Biochemist: What surface of the target does this minibinder cover? The target is the cellobiose-specific IIA component of a Bacillota PTS system.

Target sequence: MKDLELISFQIISAVGSARSLYIEAIQEAKNKNFKRAKSLVEEGSSQFIEGHRAHTKLIQEEANINDISINLLLVHAEDQLMSVDTFKIIAEEFIEIYEKLDYKEIL

Starting binder: SKAEELAEALLKLVLKDASLADQGEDLLFSKYAAGEGFTEEDVEFLEFLHEKSRQLDKQMMKLLPKVVKQAEEEKEEEEEEEEEN

Here is the predicted structure of the unmutated complex.
């Protein structure tokens, strides 16, 4: 039970870190720091992948969870895993958007 | 520029959605840190945040292609102006 709470907390924390990294990437791209923005997306994706792997392992082992607190953490972790995919897509597109808008100044 | 205005509108939606995620995380971590259980009201609040985030995600995905298209058009217009000289 406490191992499940710890892993669930770790999933939620990894997803939150990924989301923060994607938002930071957007802000760096807005400031024309495109190499750093792309690096931040890669770091966010690494955090997301680790969170997803831990979640998948938990699902495979959690045939009979009956603790309401753990179920709520898992539901939230699943919701955030799905939502953070949207943040990644948007961050990648923002980098391209700001690169297109910056083209004028490079030439 | 129009593209910059649309990009700022999209970013506002992203930040609002992130704020909803932060609120859910704050509730979960505060209850866990205090050793408290979750009430029915806590569940309803998390479900409310999820639904609002889902609506924002949908709005962001609708707005995103408009921003991309506008940025592409502005780049193409600038390239055409440079070629005229």
């Amino acid at each position: 039970m406490k191992d499940l709470e710890l892993i669930s907390f770790q999933i939620i924390s990894a997803v939150g870190s990924a989301r923060s990294l994607y938002i930071e990437a957007i802000q760096e791209a807005k400031n024309k720091n495109f190499k750093r923005a792309k690096s931040l997306v890669e770091e966010g994706s690494s955090q997301f992948i680790e969170g997803h792997r831990a979640h998948t392992k938990l699902i495979q082992e959690e045939a009979n969870i009956n603790d309401i607190s753990i179920n709520l953490l898992l539901v939230h972790a699943e919701d955030q895993l799905m939502s953070v995919d949207t943040f990644k897509i948007i961050a990648e597109e923002f980098i391209e958007i700001y690169e297109k808008l910056d083209y004028k100044e490079i030439l | 520029s129009k593209a910059e205005e649309l990009a700022e509108a999209l970013l506002k939606l992203v930040l609002k959605d992130a704020s909803l995620a932060d609120q859910g995380e704050d509730l979960l971590f505060s209850k866990y840190a205090a050793g408290e259980g979750f009430t029915e009201e806590d569940v309803e609040f998390l479900e409310f945040l999820h639904e609002k985030s889902r609506q924002l995600d949908k709005q962001m995905m609708k707005l995103l292609p408009k921003v991309v298209k506008q940025a592409e058009e502005e780049k193409e217009e600038e390239e055409e102006e440079e070629e005229e000289n």

Structural biologist: The binder lays two helices, joined by a loop, along a helical face. One end offers the target's hydrophobic Phe9, Ile12, Leu72 and Leu73. The middle is more polar, with Arg19, His76, Asp79 and Ser83. Beyond it, a nonpolar strip runs from Phe87 to Leu101, bordered by Lys30 and Lys100. All the structures and outcomes we discuss are computed predictions, not assay results.

Biochemist: What does V14F do in the binder's first helix?

Structural biologist: It ranks worse than the start, which remains the running best. Valine rests against the target's Phe87 and Ile90, and phenylalanine also reaches Ile23 and Ile26. However, binder Ala3, Ala7 and Tyr32 lose contacts, so the bulky ring may unseat the ends of the helix.

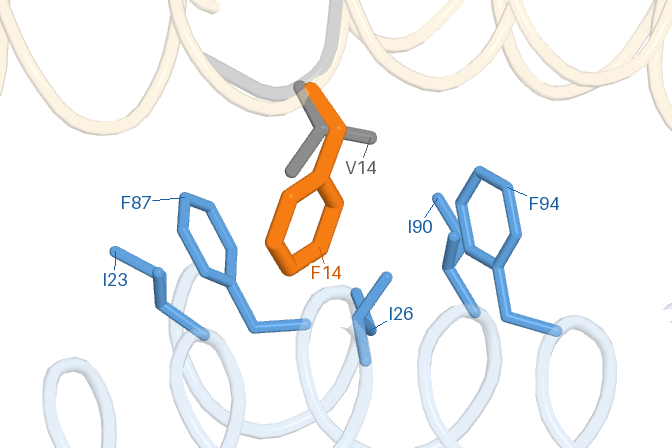
V14F, with the old side chain gray, the new one orange, and target Ile23, Ile26, Phe87, Ile90 and Phe94 blue. Each close-up shows one of several predicted models, with close polar atoms joined by dashes; a bond that most other predictions lack is treated as absent in the text.

Biochemist: And L10M with D17K, along the same helix?

Structural biologist: The pair comes out behind in the prediction and is dropped. Binder positions 10 and 17 still meet the target's Phe94 and Phe87, respectively. Other contacts form with target Ile23 and Ile26, while that with Glu5 disappears. This doesn't explain the decline, and neither substitution can be blamed alone.

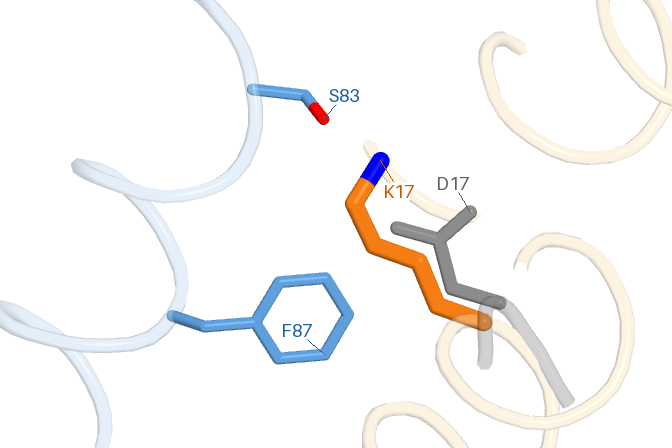
D17K beside target Ser83 and Phe87.

Biochemist: How does F38D fare in the binder's loop?

Structural biologist: It ranks better and becomes the running best. Phenylalanine lies against the target's Ser69 and Leu72, whereas aspartate keeps only Leu72. Elsewhere, binder Leu15, Leu46 and His50 gain contacts with target Ile23, His76 and Val75, respectively. A more polar loop residue may let the helices settle more favorably.

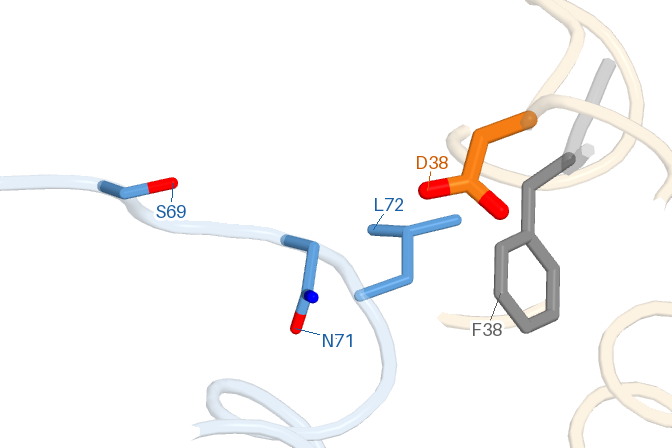
F38D with target Ser69, Asn71 and Leu72.

Biochemist: What about E25D with D57E, shortening an acid in the first helix and lengthening one in the second?

Structural biologist: This variant comes out ahead in the prediction, so both substitutions join F38D in the running best. Binder Glu25 leans on the target's Ile12, while Asp25 forms a salt bridge with Arg19 and hydrogen bonds with His76, including through backbone. Binder Glu57 keeps its predecessor's contact with target Thr86 and adds a hydrogen bond to Ser83. Both acids find polar partners, which plausibly helps, but the credit belongs to the pair.

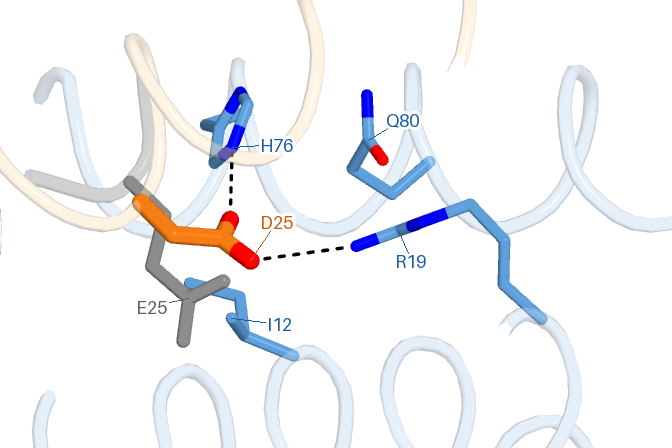
E25D among target Ile12, Arg19, His76 and Gln80.

Biochemist: What does G24A's added methyl group do in the first helix?

Structural biologist: It is predicted to be neutral and isn't kept. Alanine sits against the target's His76, which glycine only grazes, but binder Asp25 loses its backbone hydrogen bond with that histidine. The effects may cancel.

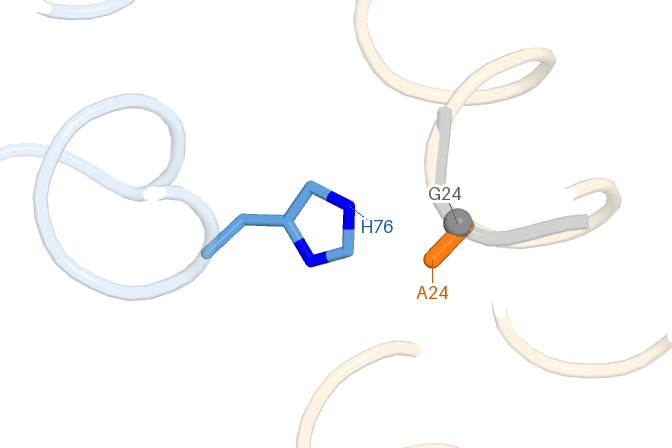
G24A next to target His76.

Biochemist: And L11F in the first helix with F48Y in the second?

Structural biologist: They rank about level with the running best. Binder Leu11 skims the target's Ile26, Gln27, Lys30 and Phe94, while phenylalanine makes fuller contact with Ile23, Ile26 and Gln27, to no evident benefit. Neither ring at binder position 48 engages the target consistently.

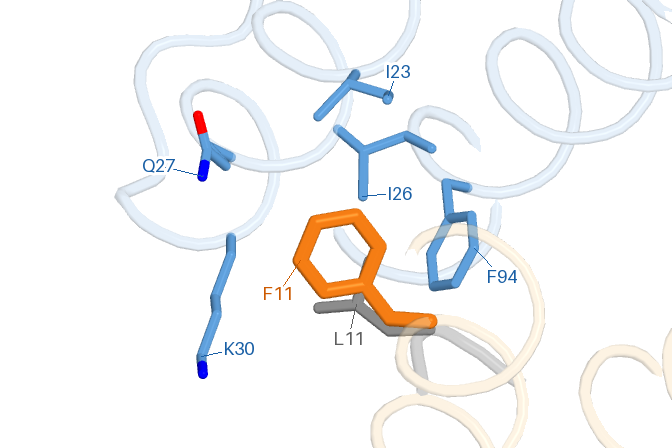
L11F with target Ile23, Ile26, Gln27, Lys30 and Phe94.

Biochemist: What happens with the reversal E57D plus E72Q, both in the second helix?

Structural biologist: The ranking hardly moves, and both glutamates stay. Binder Asp57 loses the hydrogen bond to target Ser83 but still touches Thr86. Binder Gln72 replaces a salt bridge to target Lys100 with a hydrogen bond and packing. The bond to Ser83 therefore looks dispensable in this setting.

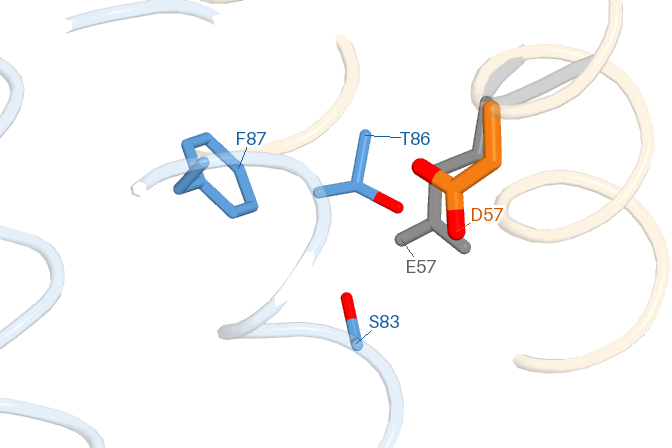
E57D near target Ser83, Thr86 and Phe87.

Biochemist: How does L11F do alone?

Structural biologist: It is neutral in the prediction. The ring again covers the target's Ile23, Ile26 and Gln27, and binder Leu15 meets target Ile23. This suggests that F48Y isn't masking a benefit in the paired variant.

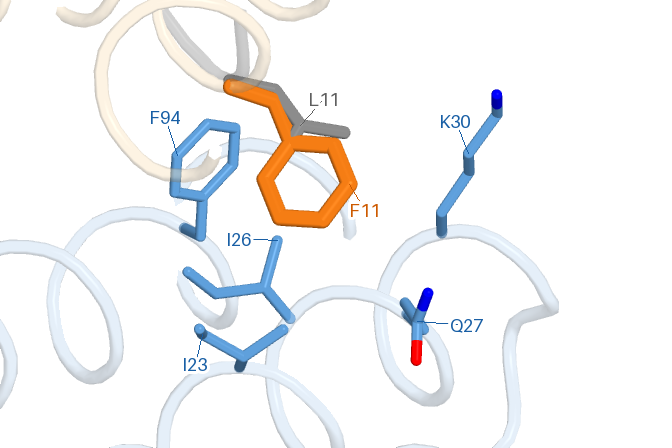
L11F facing target Ile23, Ile26, Gln27, Lys30 and Phe94.

Biochemist: And E72Q by itself?

Structural biologist: It is neither superior nor inferior by the score. The salt bridge to the target's Lys100 becomes a hydrogen bond. An amide can accept a bond from lysine, so a polar partner may be enough here.

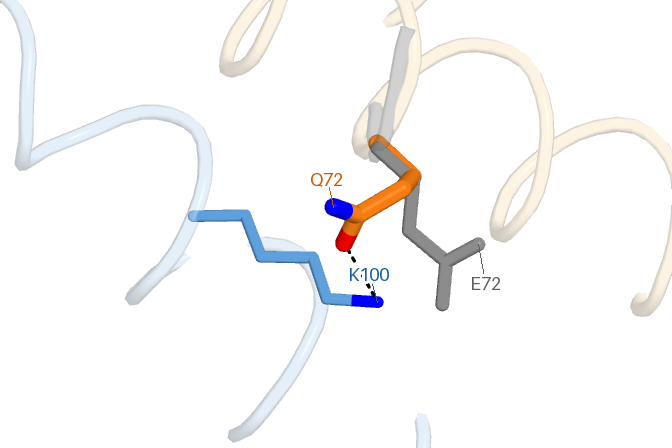
E72Q beside target Lys100.

Biochemist: What about L11W with A18G, both in the first helix?

Structural biologist: The variant roughly ties with the running best. Tryptophan spreads over the target's Ile23, Ile26, Gln27 and Lys30, making firmer contact than leucine. Glycine gives up alanine's packing against target Phe87, only brushing it and Arg19. Glycine also tends to destabilize helices, so a gain could be offsetting a loss, or both changes could matter little.

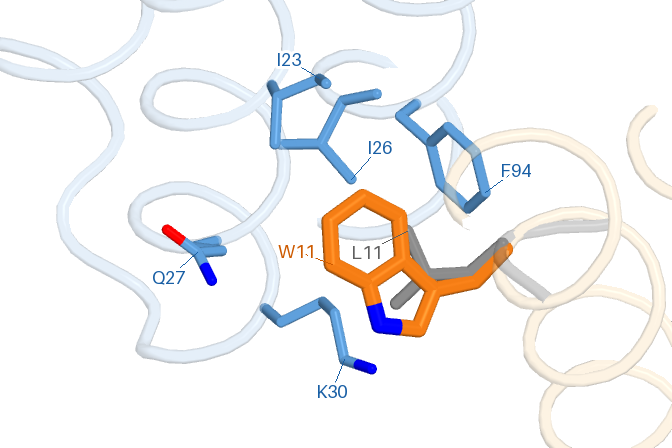
L11W among target Ile23, Ile26, Gln27, Lys30 and Phe94.

Biochemist: Suppose L11F comes with F29A, farther along that helix?

Structural biologist: That ranks about the same too. Binder Phe11 makes its familiar contacts, while Ala29 loses the ring's hold on the target's Phe9 and Ile12. Since L11F alone is neutral, binder Phe29 seems less important than its hydrophobic contacts suggest.

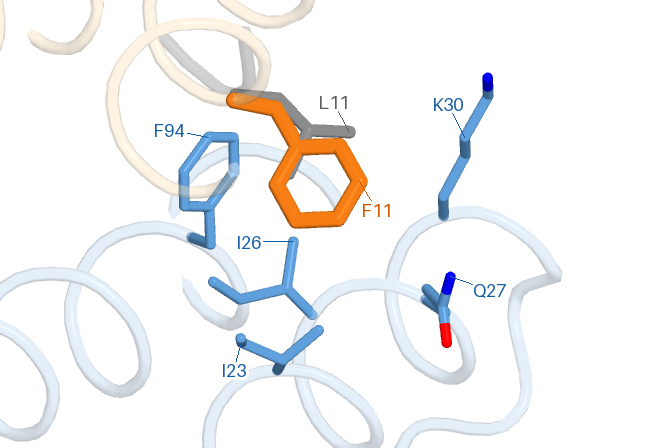
L11F shown with target Ile23, Ile26, Gln27, Lys30 and Phe94.

Biochemist: What does D38Y do back in the loop?

Structural biologist: It comes out even, and aspartate stays. In the running best, Asp38 touches the target's Leu72 and hydrogen bonds to its backbone. Tyrosine trades that bond for packing across Ser69, Leu72 and Leu73, while binder Asp25 loses its backbone bond and Phe29 leaves target Ile12. So the F38D gain apparently requires neither charge nor small size. Aspartate and tyrosine both have a polar group that phenylalanine lacks, which may be what matters.

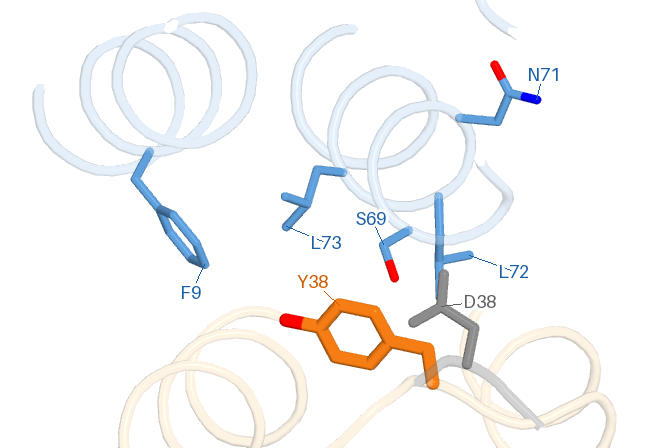
D38Y with target Phe9, Ser69, Asn71, Leu72 and Leu73.

Biochemist: And E4Y with Y32F, at opposite ends of the first helix?

Structural biologist: Together they are predicted to be neutral. Binder Tyr4 lies against the target's Tyr98 and Leu101, where glutamate only grazes Leu101. Binder Phe32 keeps target Phe9 and adds Glu5. The wider coverage brings no clear advantage.

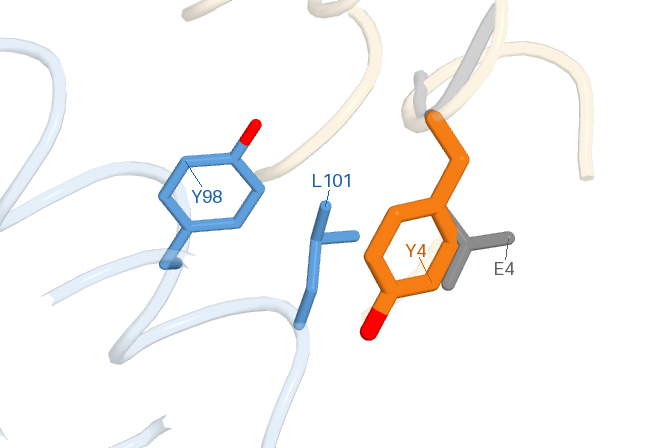
E4Y beside target Tyr98 and Leu101.

Biochemist: How about adding a hydroxyl with F29Y?

Structural biologist: The ranking is essentially unchanged. Either ring contacts the target's Phe9 and Ile12, and binder Ala7 picks up target Tyr98. The site appears to accommodate the hydroxyl without making use of it.

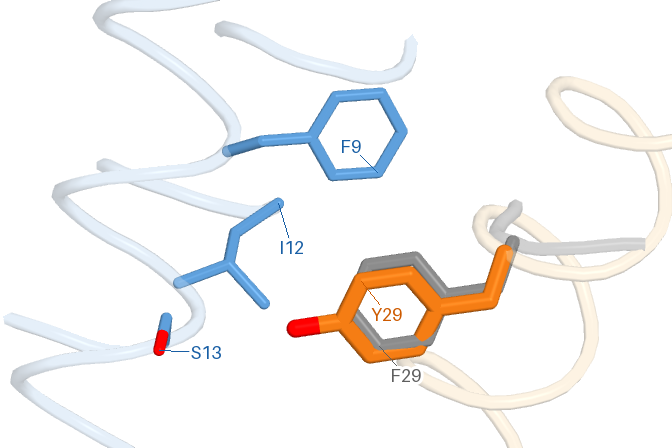
F29Y near target Phe9, Ile12 and Ser13.

Biochemist: What of L28V in the first helix with K75M in the second?

Structural biologist: They come out level in the prediction. Valine retains leucine's contacts with the target's Leu72, Leu73 and His76. Methionine lies along target Lys100 and Tyr103 as lysine does, suggesting that this contact relies on the nonpolar part of the side chain.

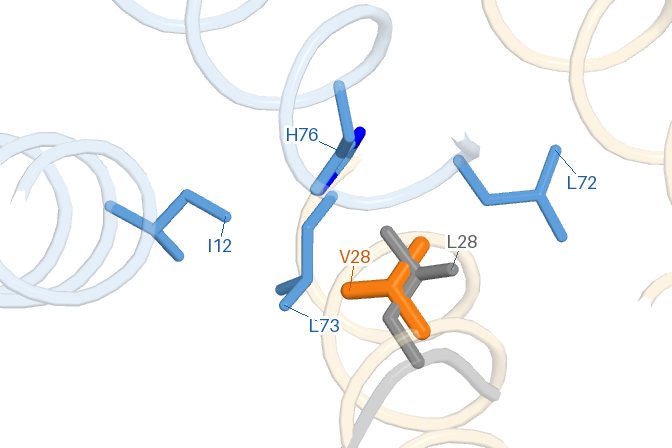
L28V among target Ile12, Leu72, Leu73 and His76.

Biochemist: And the reversal D25E combined with F29Y?

Structural biologist: It ranks about the same as the running best. Binder Glu25 returns to target Ile12, giving up the bonds to Arg19 and His76, and binder Tyr29 only skims target Phe9. These lost contacts don't explain a tie. Each half of the E25D and D57E pair can be reversed, alongside another substitution, without clear cost, so neither is shown to be essential.

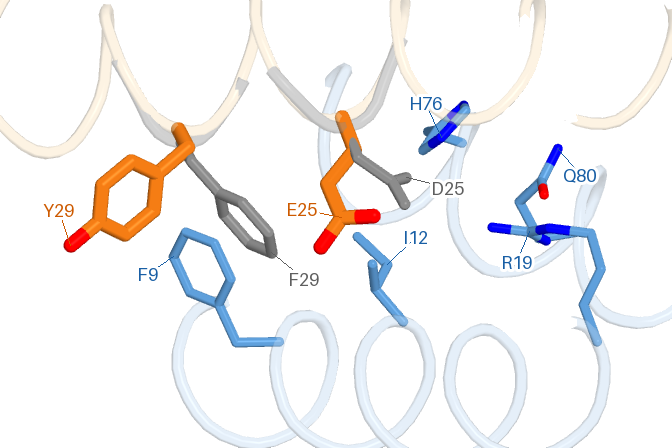
D25E and F29Y with target Phe9, Ile12, Arg19, His76 and Gln80.

Biochemist: What does Y32F do on its own?

Structural biologist: It makes no clear difference by the score. Tyrosine rests on the target's Phe9, whereas phenylalanine here merely brushes Glu5. At the far end, binder Glu78 and Glu82 gain contacts with target Tyr103, which might compensate.

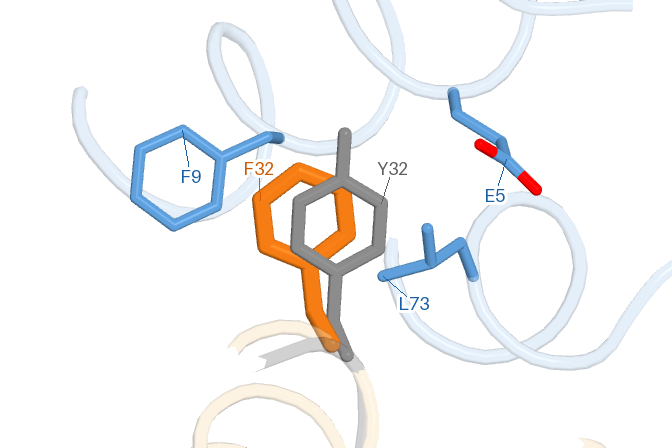
Y32F near target Glu5, Phe9 and Leu73.

Biochemist: And S53N, in the second helix?

Structural biologist: It is predicted to be neutral and isn't carried forward. Serine has no consistent partner, while the longer asparagine hydrogen bonds to the target's Gln80. That bond may only repay the cost of taking both amides away from water.

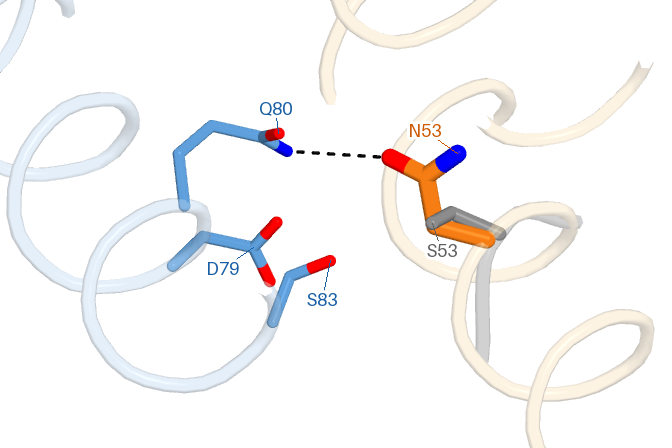
S53N with target Asp79, Gln80 and Ser83.

Biochemist: Which design is best overall?

Structural biologist: The one carrying E25D, F38D and D57E. It ranks far better than the start, and its interface is predicted with confidence.

Final sequence: SKAEELAEALLKLVLKDASLADQGDDLLFSKYAAGEGDTEEDVEFLEFLHEKSRQLEKQMMKLLPKVVKQAEEEKEEEEEEEEEN

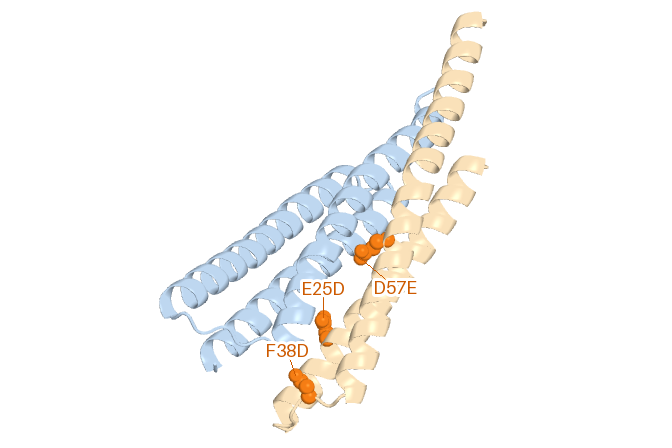
The whole complex, with the target pale blue, the binder pale orange, and the E25D, F38D and D57E side chains as orange spheres.

Biochemist: So what does this target want from a binder?

Structural biologist: The predictions favor nonpolar contacts on either side of a polar center. Binder Leu28, Val43 and Leu46 gather around the target's Leu72. Binder Leu10, Val14, Met61, Leu64, Val67 and Val68 cover the stretch from target Thr86 to Ile97, though most of these positions are never varied.

In the center, the favored design sets binder Asp22 and Asp25 against target Arg19, binder Asp25 and His50 against target His76, and binder Glu57 against target Ser83. The support for Asp25 and Glu57 applies to them as a pair. The clearest single preference is at binder position 38, where aspartate ranks above phenylalanine and tyrosine does about as well as aspartate.

The predictions disfavor phenylalanine at binder position 14, where compact valine fares better, and the combination of L10M with D17K. Larger rings at binder position 11 or an added hydrogen bond from position 53 bring no clear gain, so extra contact alone is a poor reason to expect tighter binding.